# Shaping a minibinder against a springtail cytochrome P450

## The starting design

The starting design was a 79-residue minibinder directed at the cytochrome P450 4g1-like protein of *Folsomia candida*.

Target sequence: MDEWKSYEKNAALPKRMKYANLLYTKWTKEELVTCQLYTILTGAVDSTDSVLCVALIQLAKFKEVQTNAYLEARRVIGLDYDNTLSIADINKLKYIEMVIKESMRRISPTPVLTRKVGEDLNLGNGFMIPKDTSVFIPLHLLHHNPELFPDPNAFIPERFLPENVEKRHLYAYQPFGGGPRNCIGKKYAMMELKFVLAKLLYKFEVISSMKNLDDLNLEYTPFTKIRGDFRIGLRQRRDI

Starting binder sequence: VKLRARSSKGKSKKRLKEGKEMVKEILKAIGVDDEDEDEVVVYIDDDILLIIIRNKSDKDDNLFERFKEEYLKQMKKNL

Predicted complex (target, then binder):
Amino acid sequence: MDEWKSYEKNAALPKRMKYANLLYTKWTKEELVTCQLYTILTGAVDSTDSVLCVALIQLAKFKEVQTNAYLEARRVIGLDYDNTLSIADINKLKYIEMVIKESMRRISPTPVLTRKVGEDLNLGNGFMIPKDTSVFIPLHLLHHNPELFPDPNAFIPERFLPENVEKRHLYAYQPFGGGPRNCIGKKYAMMELKFVLAKLLYKFEVISSMKNLDDLNLEYTPFTKIRGDFRIGLRQRRDI
Amino acid sequence: VKLRARSSKGKSKKRLKEGKEMVKEILKAIGVDDEDEDEVVVYIDDDILLIIIRNKSDKDDNLFERFKEEYLKQMKKNL
Repeated sequence: MDEWKSYEKNAALPKRMKYANLLYTKWTKEELVTCQLYTILTGAVDSTDSVLCVALIQLAKFKEVQTNAYLEARRVIGLDYDNTLSIADINKLKYIEMVIKESMRRISPTPVLTRKVGEDLNLGNGFMIPKDTSVFIPLHLLHHNPELFPDPNAFIPERFLPENVEKRHLYAYQPFGGGPRNCIGKKYAMMELKFVLAKLLYKFEVISSMKNLDDLNLEYTPFTKIRGDFRIGLRQRRDI
Repeated sequence: VKLRARSSKGKSKKRLKEGKEMVKEILKAIGVDDEDEDEVVVYIDDDILLIIIRNKSDKDDNLFERFKEEYLKQMKKNL
């Protein structure tokens, strides 16, 4: 029991181990899954920690969404939790991907996008942005614009079904910012998030006393970071 | 600092007003000098909001960075 308090006090941990502290608020003590999640989270911490935290809070709040994600994880992982998931297996996690995308819409990893225009840019209708002009895009406002995302404070993973994405402006959703430069990094981050959520949901029901995103203490540096209390519980599932 | 608001379509009038007011509040909070000839344009096209900042001078301490810092500060306050 006091073991967890000792870890909190002695945690002069690197930033990338932030999710390890999350796991020490579990409902059960002796889970081998904890060690695997710790290893996975350590590898992924650089760019994705706030996204995972937001997703877990939302899954704890919206049990039907969590059930759907769990059933997908069970179908893809199959009977043996320890099976290696291929890239093809991870790509089958369509619903979990939508949960992650909706989480990033609600609280974006980067709240703003900034660009300096490298050549004259024609926006159409006679408006031109000259070369060397700075453009500021408030991504949080973009992602909560009710004309683009009706009922913007609702958590609706189905916004990201292909038929709904097709109806939306091509640039309405920019959670990692725009541009061609880092397509591989974006794909890798999404694969890591899907893998972690699928493995976690397979073994555990996620619960939390934190009911709303307002309960999170956010800091923007310029990345979104979670400060202070983050409370999540894991209850081992009994049905397979 | 000149603040202008533009829309490619008339139906964006409400959101254009909201965007202009947000930008005005930020410019007021950072205390921009009326002698600055920099220009800020709030632009909306098909529900995409852009804030276009033209620095007239090549000063190291430019309006764009001051605007960004204040915007992020106010996001903390509103969340």

Every structure and outcome described here was computed, with effects on binding inferred from modelled complexes and not from measurement.

The binder's third strand lay along a target strand, with binder I51 and I53 forming backbone hydrogen bonds to target F136 and S134. Its second helix covered a largely nonpolar surface that included target V112, F136, P138 and Y220. Its second strand reached target L123 and F127, and its first helix touched target L141 and N145.

Each candidate carried substitutions in the binder and was compared with the working design, the best found up to that point.

## M75L

M75L, in the second helix, came out about level with the starting design in the prediction. Leucine met the same target residues as methionine, P111, H140 and Y220, suggesting that either nonpolar side chain could fill this space. Methionine was kept.

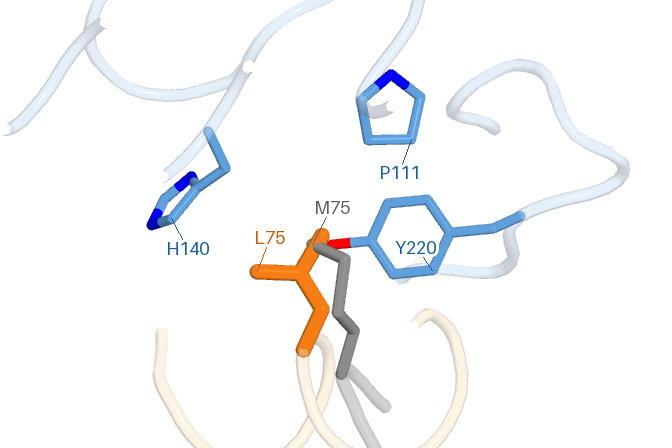
M75L beside target P111, H140 and Y220, with the old side chain gray, the new one orange and target residues blue, as in all the close-ups. Here and below, any dashes link polar atoms that lie close in one sampled model; only those that persist from model to model count as bonds in the text.

## K68D

The second-helix substitution K68D came out far behind in the prediction. Lysine had rested against target F136, whereas the candidate could not be placed on the target with confidence. Aspartate lacks lysine's long hydrocarbon stem and is a poorer helix former, and either difference may have mattered.

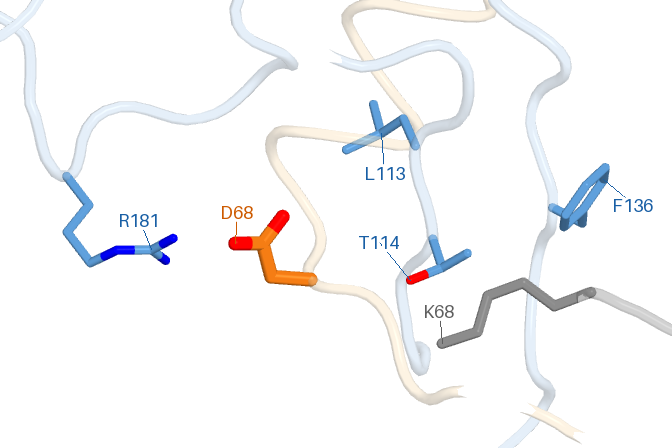
K68D laid onto the earlier design's pose, with target L113, T114, F136 and R181.

## L49G and I53Y

Combining L49G and I53Y in the third strand put the candidate behind in the prediction. Glycine gave up leucine's contact with target P138. Tyrosine lay against target I129, T133 and V135 but lacked isoleucine's backbone hydrogen bond to target S134. Either substitution could have unsettled the strand pairing.

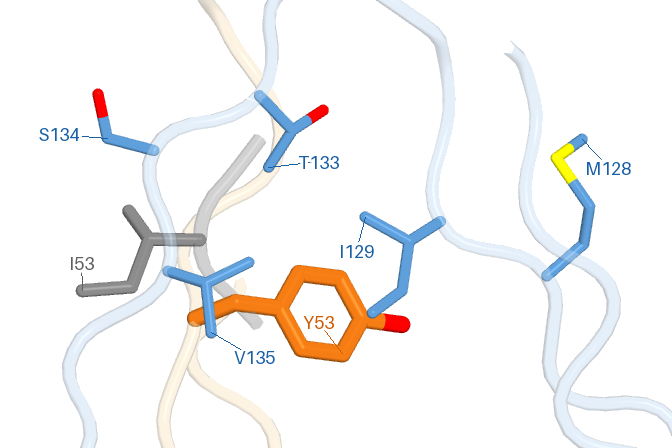
I53Y with target M128, I129, T133, S134 and V135.

## L50E and Y71F

L50E in the third strand, together with Y71F in the second helix, finished far behind in the prediction. Both positions kept their target partners: V135 and I137 for glutamate, and V112, F136 and P138 for phenylalanine. A charge against nonpolar side chains was a plausible cost, although the loss of the tyrosine hydroxyl was not tested separately.

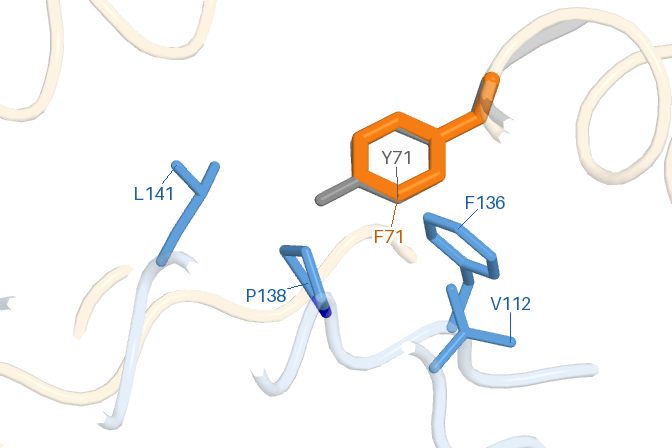
Y71F with target V112, F136, P138 and L141.

## R15Q and I51R

With R15Q in the first helix and I51R in the third strand, the prediction placed the candidate far behind. Binder R15 had touched target N145, while I51 had paired with target F136 and packed against it and P138. No reliable binding pose remained. Arginine may have been too polar for isoleucine's place, but both substitutions were suspects.

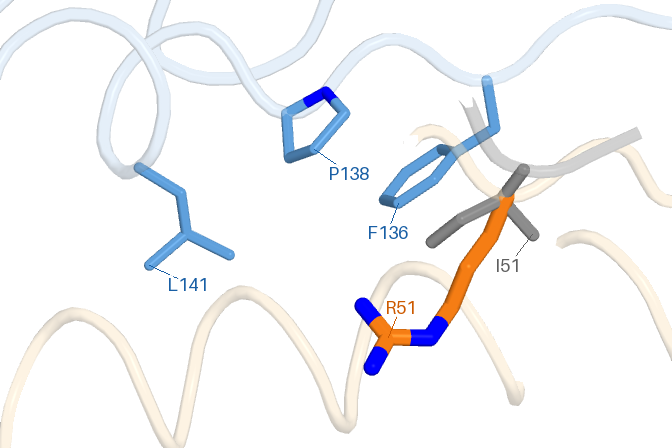
I51R with target F136, P138 and L141.

## F64M

F64M, in the second helix, came out ahead in the prediction. Methionine retained phenylalanine's contacts with target T114, S134 and F136 and added V135, while binder K68 reached target V112. A flexible nonpolar chain probably fitted this surface better than a rigid ring. This candidate became the working design.

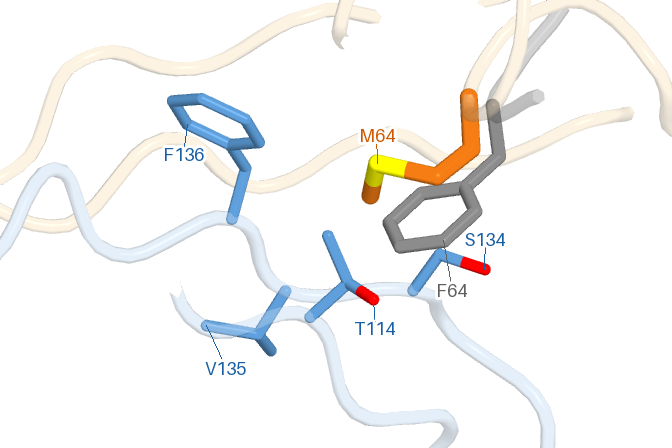
F64M with target T114, S134, V135 and F136.

## R15F and L72F

Pairing R15F in the first helix with L72F in the second left the candidate behind the working design in the prediction. F15 kept target N145 and added L141. Leucine at 72 had touched target V112, Y220 and P222, whereas phenylalanine met P111, L218, E219 and Y220. Binder M64 lost target V135, so the new contacts came with some rearrangement.

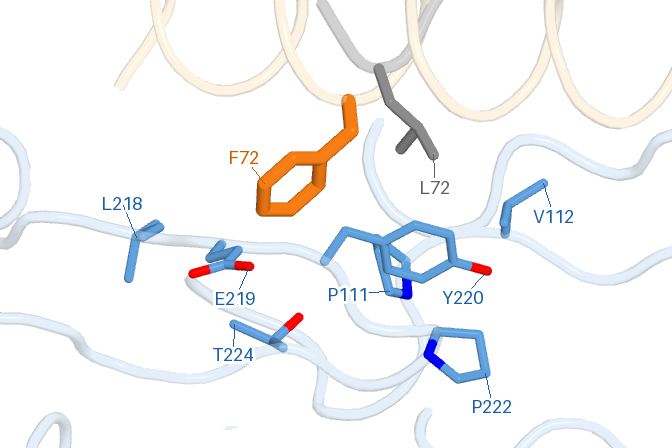
L72F with target P111, V112, L218, E219, Y220, P222 and T224.

## R15F

On its own, the first-helix substitution R15F came out far behind in the prediction. Phenylalanine touched target N145 just as arginine had, so the contacts did not explain the drop. Arginine may have better suited this polar region near target E147. The comparison also suggested that L72F had softened the loss in the preceding candidate.

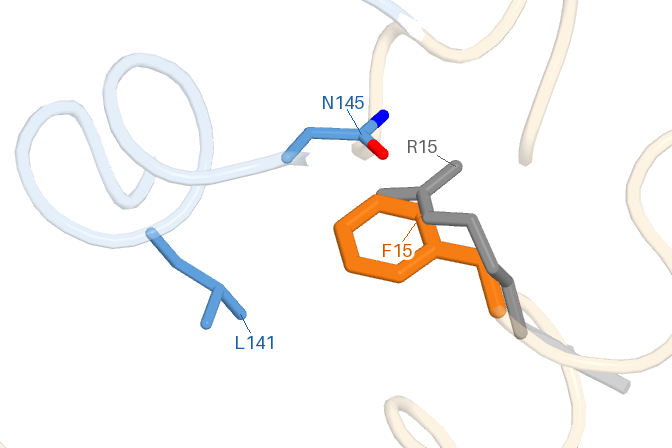
R15F with target L141 and N145.

## G19I and L72F

G19I in the first helix, combined with L72F in the second, fell far behind in the prediction. Neither residue at 19 made steady contact with the target, and F72 kept only Y220 of leucine's target partners. The binder shifted, and its D47 lost a backbone hydrogen bond to target N145. Isoleucine might have crowded the binder's own fold, though its effect was not isolated.

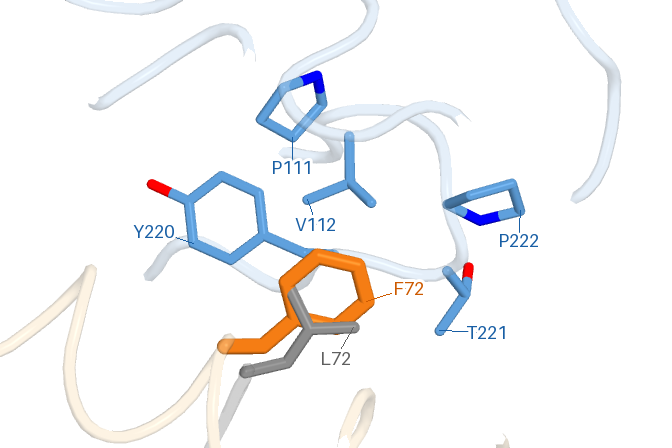
L72F with target P111, V112, Y220, T221 and P222.

## S12F and R54F

S12F in a loop and R54F in the third strand together came out ahead in the prediction. Serine had made no steady contact, and F12 only grazed target E147. Arginine had lain against target P130 and T133, whereas F54 packed on target F136 and formed a backbone hydrogen bond to S134.

The strand appeared to have slipped by one residue: binder I52 now paired with target F136, I51 faced target I137, and I53 faced target F127 and I129. This new register may have explained the gain, but neither substitution could be credited alone. Both joined F64M in the working design.

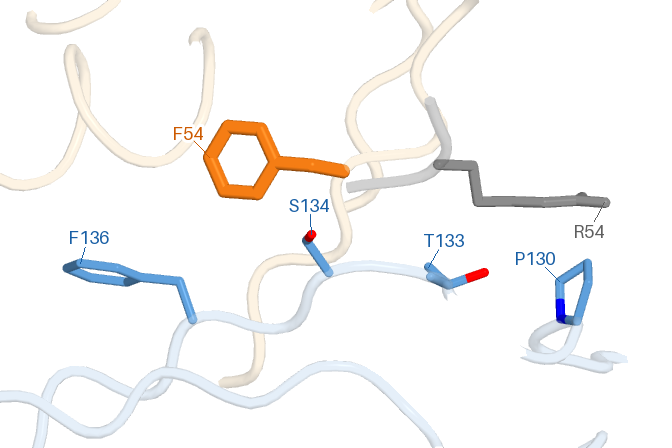
R54F with target P130, T133, S134 and F136.

## R15Y and F67Y

The candidate carrying R15Y in the first helix and F67Y in the second ended far behind in the prediction. The original side chains had touched target N145 and F136, respectively, but the new complex had no dependable pose. The result resembled that of R15F, although F67Y could also have contributed.

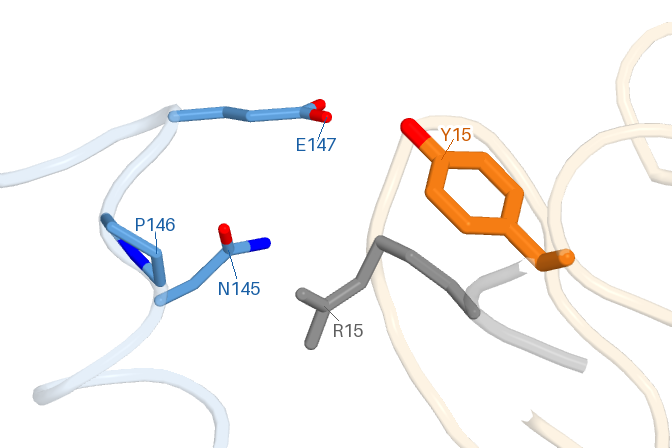
R15Y laid onto the earlier design's pose, with target N145, P146 and E147.

## M64L and Y71L

Two second-helix substitutions, M64L and Y71L, came out behind in the prediction. L64 kept target S134 and F136 but lost T114, while L71 kept target V112 and F136 but lost P138. Leucine apparently lacked the reach of methionine and tyrosine, though the cost could not be divided between the positions.

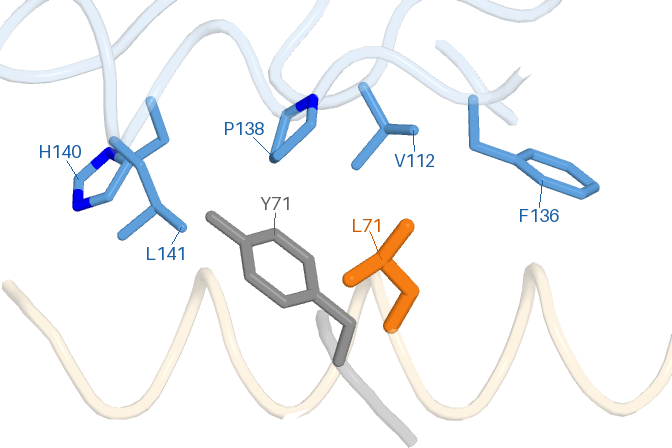
Y71L with target V112, F136, P138, H140 and L141.

## L49M

The prediction put L49M, in the third strand, roughly even with the working design. Methionine preserved leucine's contact with target L142 and added I137. The extra contact brought no clear advantage, and leucine stayed.

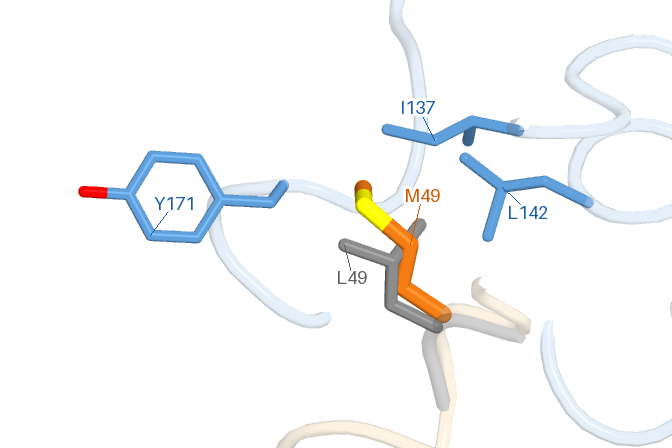
L49M with target I137, L142 and Y171.

## I52Q

I52Q, in the third strand, came out far behind in the prediction. Isoleucine had both packed against target F136 and paired with its backbone. Glutamine instead touched target F127, and the backbone bond passed back to binder I51. Replacing a nonpolar, strand-favoring residue with a polar one seemed to undo the new register.

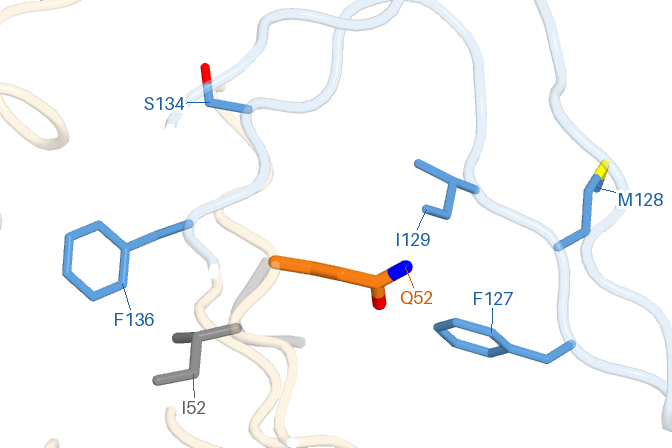
I52Q with target F127, M128, I129, S134 and F136.

## V41A and I53W

Making V41A in the second strand and I53W in the third left the candidate far behind in the prediction. Alanine only brushed target F127, where valine had packed. Tryptophan left isoleucine's target partners, F127 and I129, and paired with target S134. Together they probably stripped cover from this hydrophobic patch.

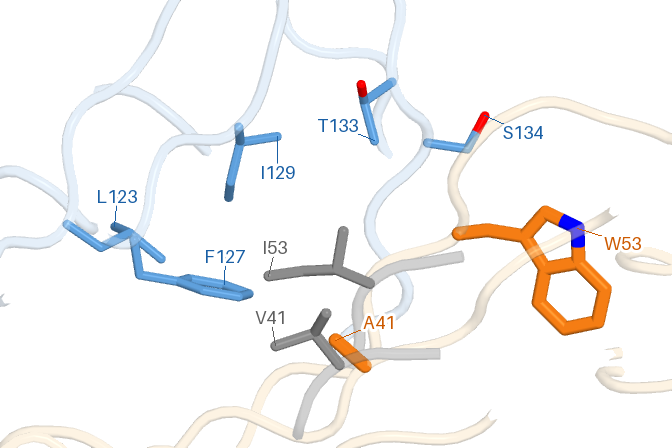
I53W and V41A with target L123, F127, I129, T133 and S134.

## F67G

In the second helix, F67G came out far behind in the prediction. Glycine offered nothing to replace the ring against target F136, and binder M64 lost that contact too. Lost packing and glycine's tendency to loosen helices were both likely causes.

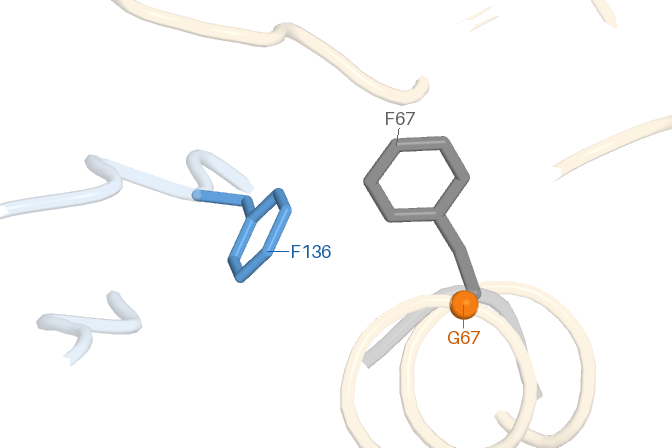
F67G with target F136.

## Y43Q

The second-strand substitution Y43Q finished behind in the prediction. Glutamine still touched target L123 and F127, but its polar amide probably covered these hydrophobic side chains less well than tyrosine's ring.

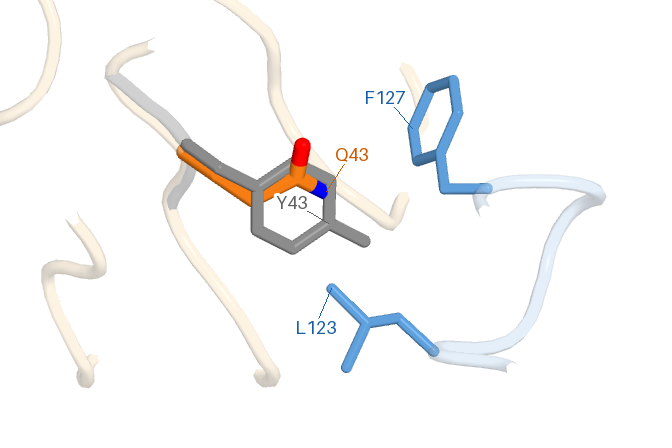
Y43Q with target L123 and F127.

## I51V and F67Y

I51V in the third strand and F67Y in the second helix came out behind in the prediction. Valine left isoleucine's partner, target I137, and paired with target F136, recalling the starting register. Y67 still packed on target F136. The strand's rearrangement was a possible cause, as was the added hydroxyl.

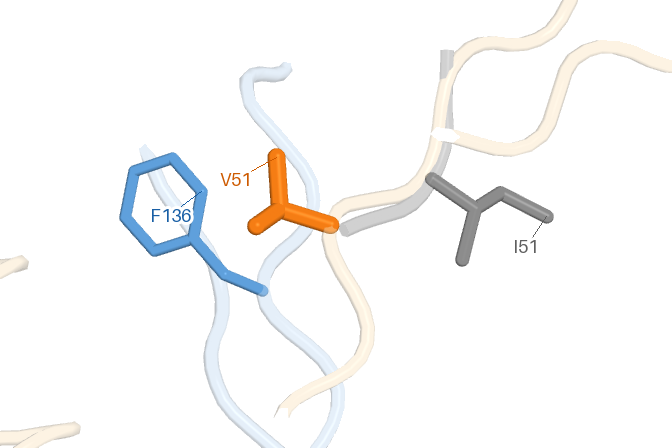
I51V with target F136, the old binder laid onto the new pose.

## The final design

The best design overall carried S12F, R54F and F64M. It came out far ahead of the starting design in the prediction, with a confidently modelled interface.

Final binder sequence: VKLRARSSKGKFKKRLKEGKEMVKEILKAIGVDDEDEDEVVVYIDDDILLIIIFNKSDKDDNLMERFKEEYLKQMKKNL

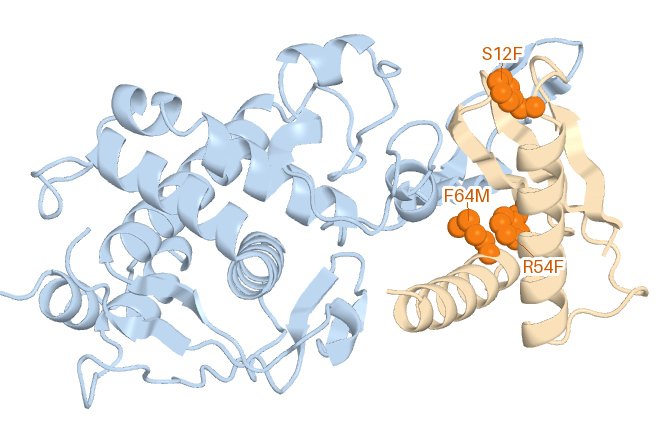
The final complex, with the target pale blue, the binder pale orange and the side chains that differ from the start shown as orange spheres.

## What this target wants from a binder

The predictions favored a binder strand paired with target S134 and F136 through F54 and I52, with nonpolar side chains along positions 49 to 53. Target F136 was the hub, also surrounded by binder M64, F67, K68 and Y71. That helix face fared best with flexible methionine at 64, a long side chain at 68, and aromatic rings at 67 and 71.

At the flanks, the predictions favored hydrophobic cover for target L123, F127 and I129 from binder V41, Y43 and I53, and retention of binder R15 near target N145. Leucine and methionine served about equally at binder positions 49 and 75.

The predictions argued against glycine at 67, aspartate at 68, glutamine at 43 or 52, and phenylalanine at 15. Charges at 50 or 51 and large rings at 53 also looked unfavorable, although they were tested only alongside other substitutions.